# Reading the interface between a minibinder and a histidine kinase

Target, a *Leptospira bouyouniensis* histidine kinase (possibly just one domain): MDLKLTDVKTFYLSIVDDLSILFQNSKIQFRHTNTSTNILIEIDTLRMRRLCINIAKNSLDLGSNVSEFMFSIHSENSTLYMIFEDDGPGMSEEMKRRVLNSKIESKKPFGAGLGLSIVRKIVLAHGGELLLTDKPSGGIRFTILLPFIEQK

Starting binder, 76 residues: MILILELFKGKNFFNTDLYIRGYEVIGYNYDDEKKEFDLLVVDKDNKEAILFITLDTFIEQAKKVYGEVKIIIIDE

Structure prediction before any mutation:
């Protein structure tokens, strides 16, 4: 891990560029917002870009079952929230039960698998938290919580 | 004000009413080598969620609710 003090707005814009390219030839509408201001956070930007791309690829791989993908950033109480959402199928009951079996497995044919193990690894290596929830309106939400030290 | 948690290595159900980030923890998989948790949690409407968290962050979050927290790792 190569942690560097990073301006959150600059990082956000770089991810928006990456994901805009990723979704440009799909039917998935990419939306994004950042309501944080003047935040510096210690992250490995290359690993965090890999994380963001892996999350977005999960939705892209669902094809016609997804029509919207949302990337948002906000801050609260010295915690940066990075949120990724789609409108596809949510988490399966089997996926939730497999947490207790240490098997968060990829069910995708060929290639990198689910990507969740990589996302989990990067988040935890940053001292963060990863929360997976089902949206009330349908779809999955990845909430990544990264601590930062407020500077006064 | 002092929460004492006995945690088993690997997969287990939680036998204590414990709340982290406003979610009730109902099960976990603890990896003592990496000091990492996968938590199965529920919200107030009994909707299940998955929370991935380090032991250090878990203790930090629990202290916000319970004050002091002591973790005892059970190897059985």
């Amino acid at each position: 891990m190569d942690l560097k003090l990073t301006d959150v707005k600059t990082f956000y814009l770089s991810i928006v560029d990456d994901l805009s390219i990723l979704f440009q030839n799909s039917k998935i509408q990419f939306r994004h917002t950042n309501t944080s201001t003047n935040i510096l956070i210690e992250i490995d930007t290359l690993r965090m870009r890999r994380l963001c791309i892996n999350i977005a690829k999960n939705s892209l791989d669902l094809g016609s079952n997804v029509s919207e993908f949302m990337f948002s950033i906000h801050s609260e109480n010295s915690t940066l929230y990075m949120i990724f959402e789609d409108d596809g199928p949510g988490m399966s009951e089997e996926m939730k039960r497999r947490v207790l079996n240490s098997k968060i497995e990829s069910k995708k044919p060929f290639g990198a698998g689910l990507g969740l193990s990589i996302v989990r690894k990067i988040v935890l290596a940053h001292g963060g938290e990863l929360l997976l929830t089902d949206k009330p309106s349908g779809g999955i939400r990845f909430t990544i919580l990264l601590p930062f030290i407020e500077q006064k | 004000m002092i929460l004492i948690l006995e945690l088993f290595k690997g997969k287990n159900f939680f036998n204590t009413d414990l709340y982290i980030r406003g979610y009730e923890v109902i099960g976990y998989n603890y990896d003592d080598e990496k000091k990492e948790f996968d938590l199965l949690v529920v919200d107030k409407d009994n909707k299940e969620a998955i929370l991935f968290i380090t032991l250090d962050t878990f203790i930090e979050q629990a202290k916000k609710v319970y004050g002091e927290v002591k973790i005892i790792i059970i190897d059985e």

The site combines the target's strand from Glu129 to Thr133 with helices carrying Lys96, Val99, Leu100, Leu116, Arg120 and Leu124. The binder lays a strand alongside, with backbone hydrogen bonds from Ile50 and Phe52 to the target's Leu132 and Leu130. Below, residues numbered up to 76 are the binder's, and all higher numbers are the target's.

Every structure and outcome here is computed, not measured. Each variant is compared with the reference, the best design so far.

## 1. Positions 11 and 51

Q: Lys11 rests against the target's Asn101, and Leu51 against Leu131. What does Lys11Val + Leu51Ala do?

A: The variant ranks far worse, with no reliable placement on the target. Both side chains shrink and may fall short of their partners.

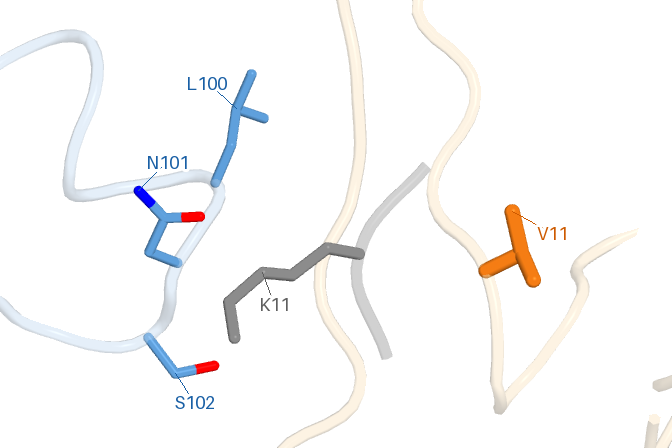
Lys11Val overlaid on the reference pose near Leu100, Asn101 and Ser102, with the old side chain gray, the new orange and target residues blue. Only one of the repeated predictions is pictured each time, with dashes for its possible hydrogen bonds; only those that persist from model to model count as bonds in the text.

## 2. Positions 36 and 52

Q: Glu36 forms a salt bridge with Arg120 and touches Leu124, while Phe52 nestles among Ile104, Leu116, Arg120, Leu130 and Leu132. How does Glu36Asp + Phe52Tyr fare?

A: Predicted affinity is much lower, and the binder's position becomes uncertain. Burying a hydroxyl in that largely hydrophobic pocket could be costly, but the shorter acid may also contribute.

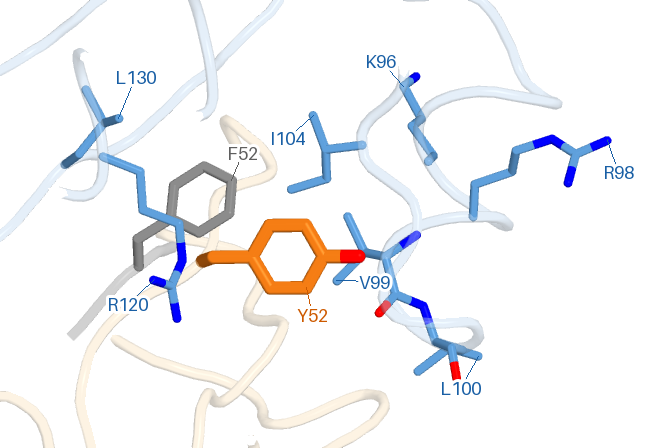
Phe52Tyr overlaid on the reference pose near Val99, Ile104, Arg120 and Leu130.

## 3. Position 36

Q: What if Glu36Lys reverses the charge that pairs with the target's Arg120?

A: It ranks worse. Lys36 still touches Leu124, but the salt bridge gives way to two neighboring positive charges. Their repulsion probably outweighs new contacts from Asp38 to Arg120 and Ile50 to Met95.

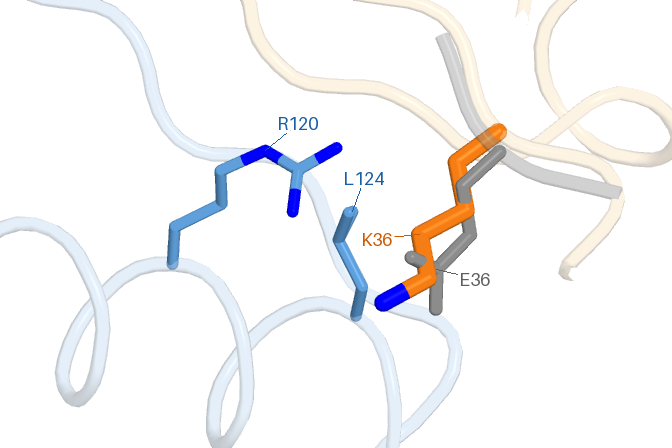
Glu36Lys beside Arg120 and Leu124.

## 4. Position 50

Q: Ile50 sits against the target's Met91, Lys96 and Val99. Does the isomeric swap Ile50Leu matter?

A: Predicted affinity is higher, making this the reference. Leu50 keeps its backbone hydrogen bond and trades Met91 for side-chain contact with Leu132. Elsewhere, Leu40 gains Arg97 and Phe52 loses Leu132. Branching farther from the backbone seems to fit this hollow better.

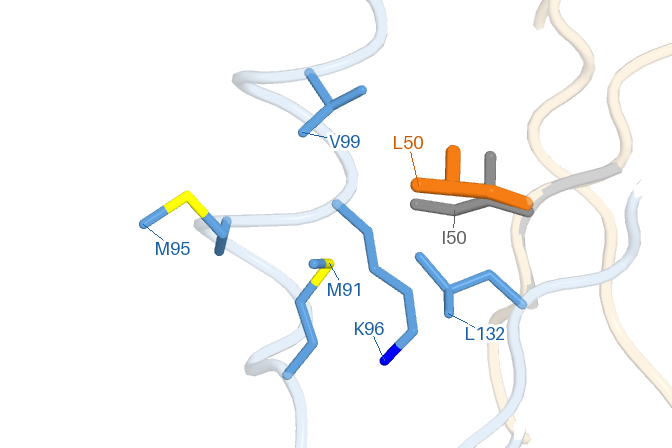
Ile50Leu among Met91, Lys96, Val99 and Leu132.

## 5. Positions 26, 37, 51 and 52

Q: Ile26 grazes Arg97, Phe37 grazes Arg120, Leu51 covers Leu131, and Phe52 fills its pocket. What comes of Ile26Phe + Phe37Tyr + Leu51Glu + Phe52Met?

A: It ranks far worse and yields no trustworthy complex. Putting a charge against Leu131 and removing the pocket's ring are both plausible causes.

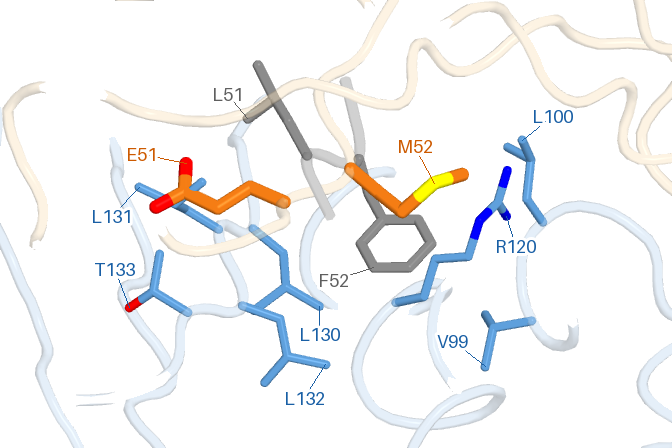
Phe52Met and Leu51Glu overlaid on the reference pose near Arg120, Leu130 and Leu131.

## 6. Positions 11 and 70

Q: Neither Lys11 nor Lys70 holds a steady target contact in this reference. What about Lys11Tyr + Lys70Glu?

A: Predicted affinity drops. Tyr11 touches Leu100 and Asn101 and hydrogen-bonds to Arg97 and, through backbone, Asn101, while Glu70 stays clear of the target. These added contacts don't explain the loss.

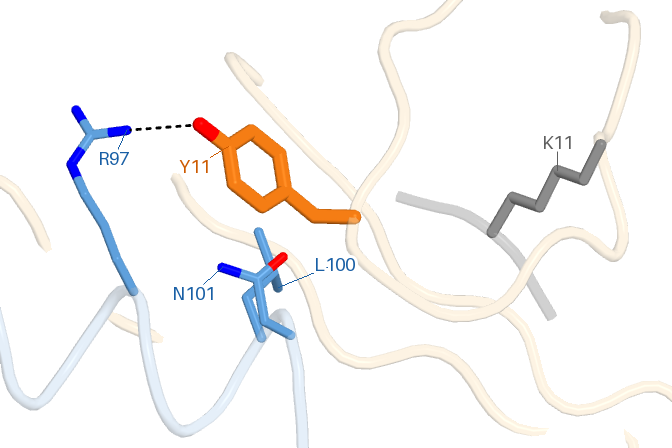
Lys11Tyr near Arg97, Leu100 and Asn101, with the old binder overlaid on the new pose.

## 7. Positions 14, 26, 36 and 50

Q: Phe14 and Ile26 brush Arg97, Glu36 pairs with Arg120, and Leu50 meets Lys96, Val99 and Leu132. How does Phe14Gln + Ile26His + Glu36Gly + Leu50Arg compare?

A: It ranks far worse, with no dependable binding geometry. Arginine likely suits the hydrophobic hollow beside Lys96 poorly, and glycine leaves no side chain for Arg120.

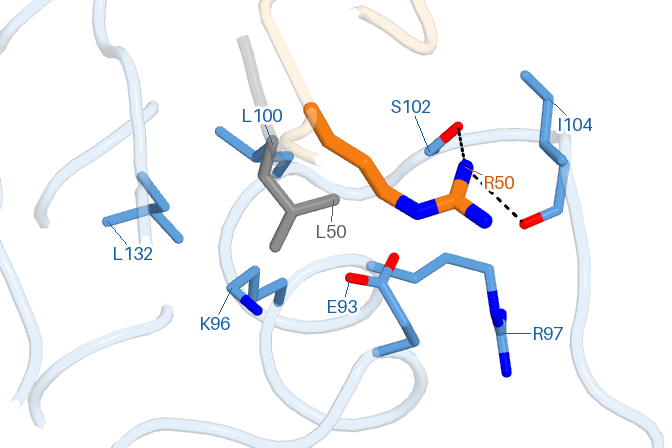
Leu50Arg near Glu93, Lys96, Leu100 and Leu132.

## 8. Positions 29, 38, 50 and 53

Q: Asn29 hydrogen-bonds to Leu100's backbone, Asp38 pairs with Arg120, Leu50 occupies its hollow, and Ile53 leans on Glu129. What follows from Asn29Leu + Asp38Tyr + Leu50Phe + Ile53Asn?

A: Predicted affinity falls sharply, and the docking is unresolved. The new side chains can't make that hydrogen bond or salt bridge, and Phe50 may be too bulky, though no cause is isolated.

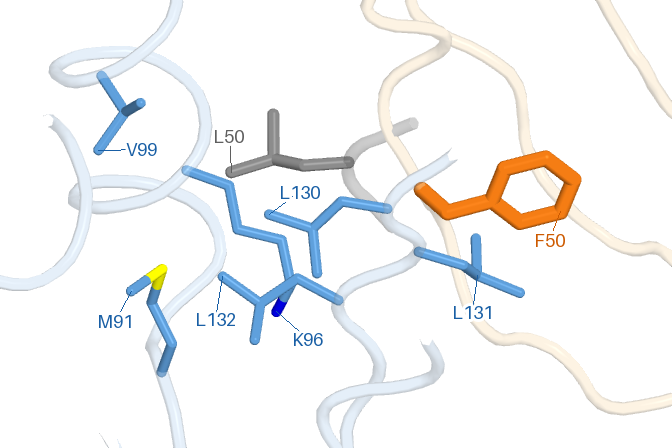
Leu50Phe overlaid on the reference pose near Met91, Lys96, Val99 and Leu132.

## 9. Positions 11, 24, 36 and 51

Q: Lys11 and Glu24 lack steady target contacts, Glu36 meets Arg120 and Leu124, and Leu51 covers Leu131. What does Lys11Tyr + Glu24Lys + Glu36Thr + Leu51Phe do?

A: The variant ranks better, and all four mutations enter the reference. Tyr11 lies against Leu100 and Asn101, while Lys24 has no lasting partner. Thr36 hydrogen-bonds to Arg120 and keeps Leu124, so an acid is not essential here. Phe51 spans Glu129 and Leu131, and Glu48 gains a backbone hydrogen bond to Lys96.

Broader packing may explain the gain, but no single mutation can claim it, especially as Tyr11 also appears in the lower-ranking variant 6.

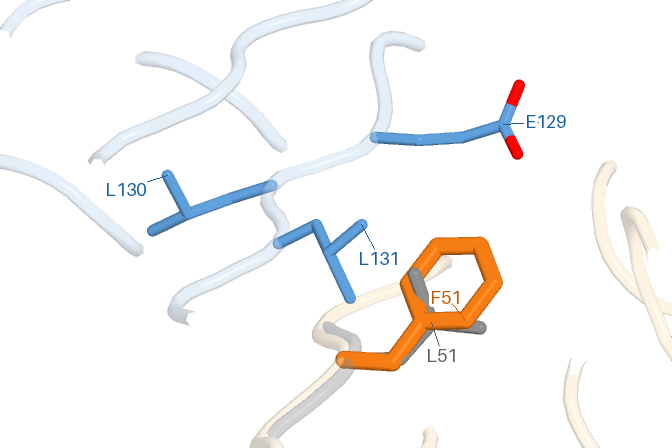
Leu51Phe beside Glu129, Leu130 and Leu131.

## 10. Position 40

Q: Leu40 lies against the target's Arg97 and Leu100. What is the effect of Leu40Thr?

A: Predicted affinity is lower. Thr40 reaches only Leu100. Although Leu50 picks up Met91, Tyr11 loses Asn101, and Glu48 loses its packing with Glu93 and its hydrogen bond to Lys96. The longer, nonpolar leucine apparently helps seat the binder against this helix.

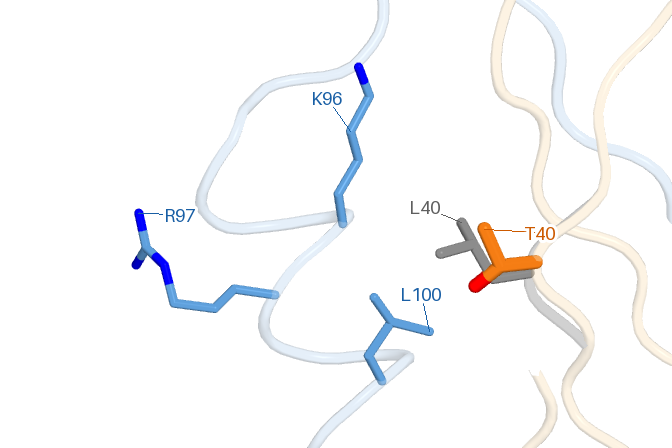
Leu40Thr near Lys96, Arg97 and Leu100.

## 11. Positions 21 and 50

Q: Arg21 forms a salt bridge with Glu129 and touches Leu145, while Leu50 sits among Lys96, Val99 and Leu132. How does Arg21Met + Leu50Asn fare?

A: It ranks far worse, and no convincing arrangement emerges. Methionine cannot pair with Glu129's charge, and asparagine brings a polar amide to a greasy spot. Either could be responsible.

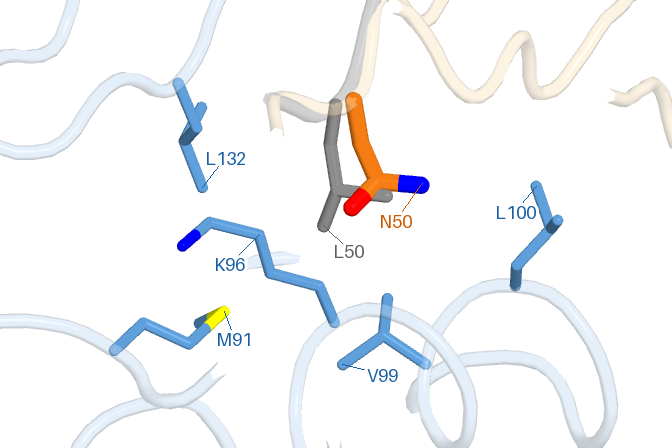
Leu50Asn overlaid on the reference pose near Lys96, Val99 and Leu132.

## 12. Positions 50 and 53

Q: With Leu50 in its hollow and Ile53 against Glu129, what happens in Leu50Tyr + Ile53Phe?

A: Predicted affinity is much lower, and the binder shifts. Tyr50 keeps Val99 and Leu132 and loses Lys96, reaching Leu130 and hydrogen-bonding to Arg120 instead. Phe53 adds Leu131, and Glu48 packs against Lys96. However, Tyr11 loses Asn101, Arg21 loses Leu145, and Tyr23 loses Leu131. The larger rings seem to win local contacts at the expense of the overall fit.

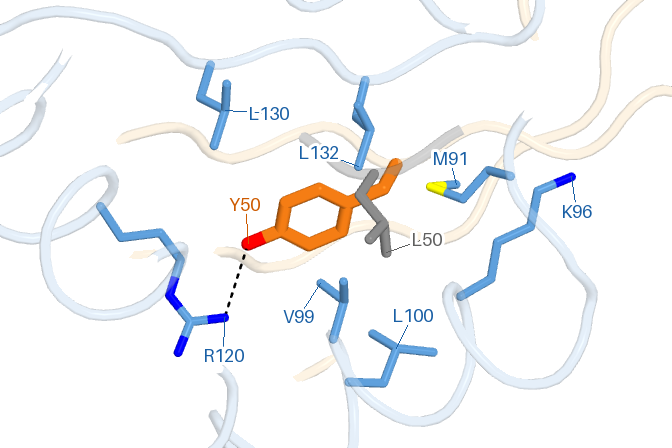
Leu50Tyr among Val99, Arg120, Leu130 and Leu132.

## 13. Positions 21, 23, 40 and 53

Q: Arg21 and Ile53 both meet Glu129, Tyr23 touches Leu131, and Leu40 touches Arg97 and Leu100. What about Arg21Gln + Tyr23Ile + Leu40Ser + Ile53Ala?

A: It ranks far worse, without a credible placement. Four contacting side chains shrink and a charge pair disappears, probably weakening the fit at both strand and helix.

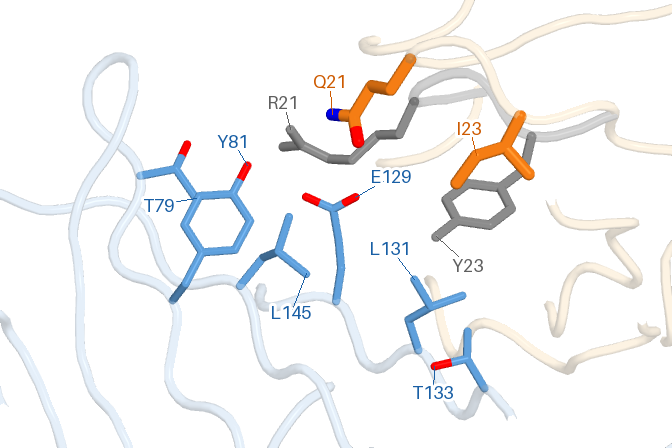
Arg21Gln and Tyr23Ile overlaid on the reference pose near Glu129, Leu131 and Leu145.

## 14. Position 45

Q: Asp45 sits in a binder loop with no consistent target contact. Does Asp45Asn change anything?

A: Predicted affinity is about the same, so the reference stays. Asn45 also finds no partner, suggesting that this charge matters little.

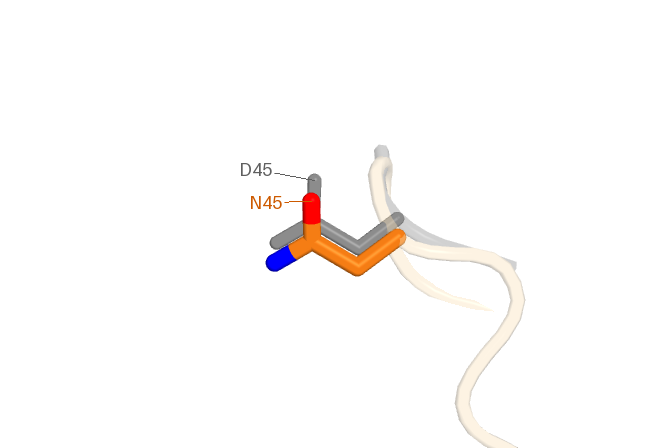
Asp45Asn, with no target residue near enough to draw.

## 15. Positions 25 and 45

Q: Val25, on a binder strand, likewise lacks a steady target contact. How does Val25Ile + Asp45Asn compare?

A: It ranks better and becomes the reference. Neither new residue engages the target, so contacts offer no explanation. Since Asp45Asn alone makes little difference, Val25Ile is the likely contributor, perhaps through packing within the binder.

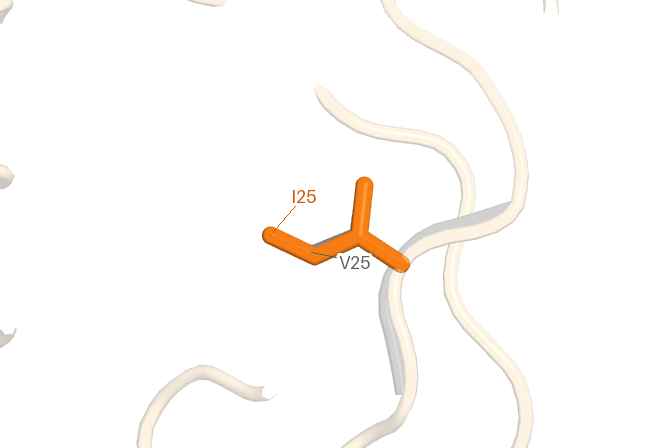
Val25Ile, with no target residue near enough to draw.

## 16. Positions 13, 40, 48 and 52

Q: Phe13 skims Arg97, Leu40 meets Arg97 and Leu100, Glu48 pairs with Arg97 beside the like-charged Glu93, and Phe52 contacts Leu116, Arg120 and Leu130. What does Phe13Trp + Leu40Tyr + Glu48Asp + Phe52Gln do?

A: Predicted affinity plunges, and the complex cannot be modelled reliably. Polar glutamine in the hydrophobic pocket is a likely cause, though crowding by Tyr40 or the shorter reach of Asp48 could contribute.

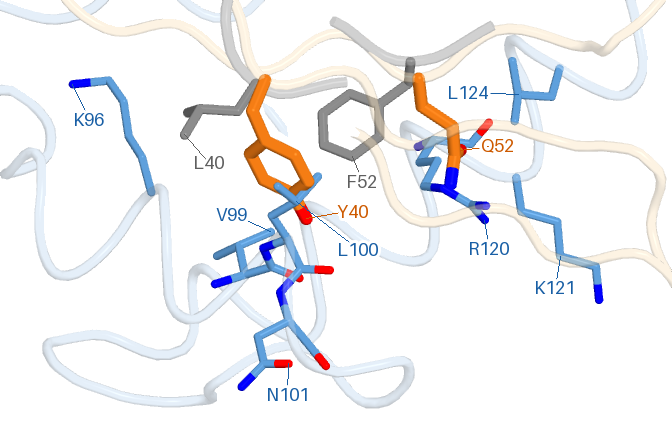
Phe52Gln and Leu40Tyr overlaid on the reference pose near Val99, Leu100, Arg120 and Leu124.

## The best design and what the target wants

Variant 15 is the best overall, ranking far better than the start with a confidently predicted interface. It carries Lys11Tyr + Glu24Lys + Val25Ile + Glu36Thr + Asp45Asn + Ile50Leu + Leu51Phe.

Final sequence: MILILELFKGYNFFNTDLYIRGYKIIGYNYDDEKKTFDLLVVDKNNKEALFFITLDTFIEQAKKVYGEVKIIIIDE

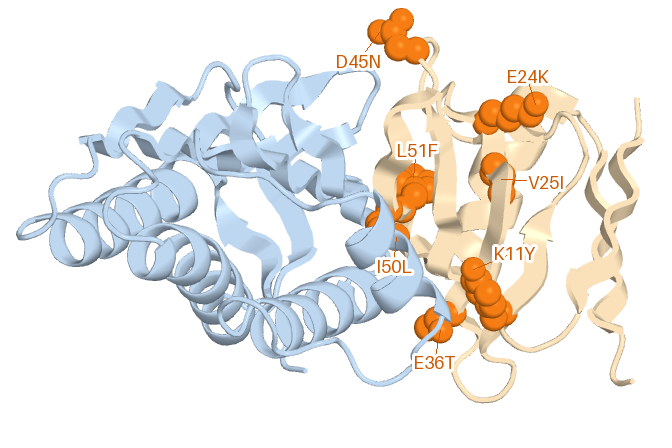
The final complex, with the target pale blue, the binder pale orange and side chains that differ from the start as orange spheres.

The predictions favor a binder strand paired with the target's Leu130 and Leu132, carrying leucine at 50 and phenylalanine at 52 as hydrophobic anchors. Leucine at 40 suits the helix at Arg97 and Leu100. The best design also lays Phe51 and Tyr23 over Leu131, Ile53 against Glu129, and Tyr11 against Leu100 and Asn101.

Around this core, the favored polar side chains complement the target: Arg21 for Glu129, Asp38 and Thr36 for Arg120, Glu48 for Arg97, and Asn29 for Leu100's backbone.

Single mutations argue against a positive charge at 36 and a small polar residue at 40. The predictions also disfavor polar or aromatic residues at 50 and replacing Phe52, Ile53 or Arg21, although that evidence comes only from combined mutations.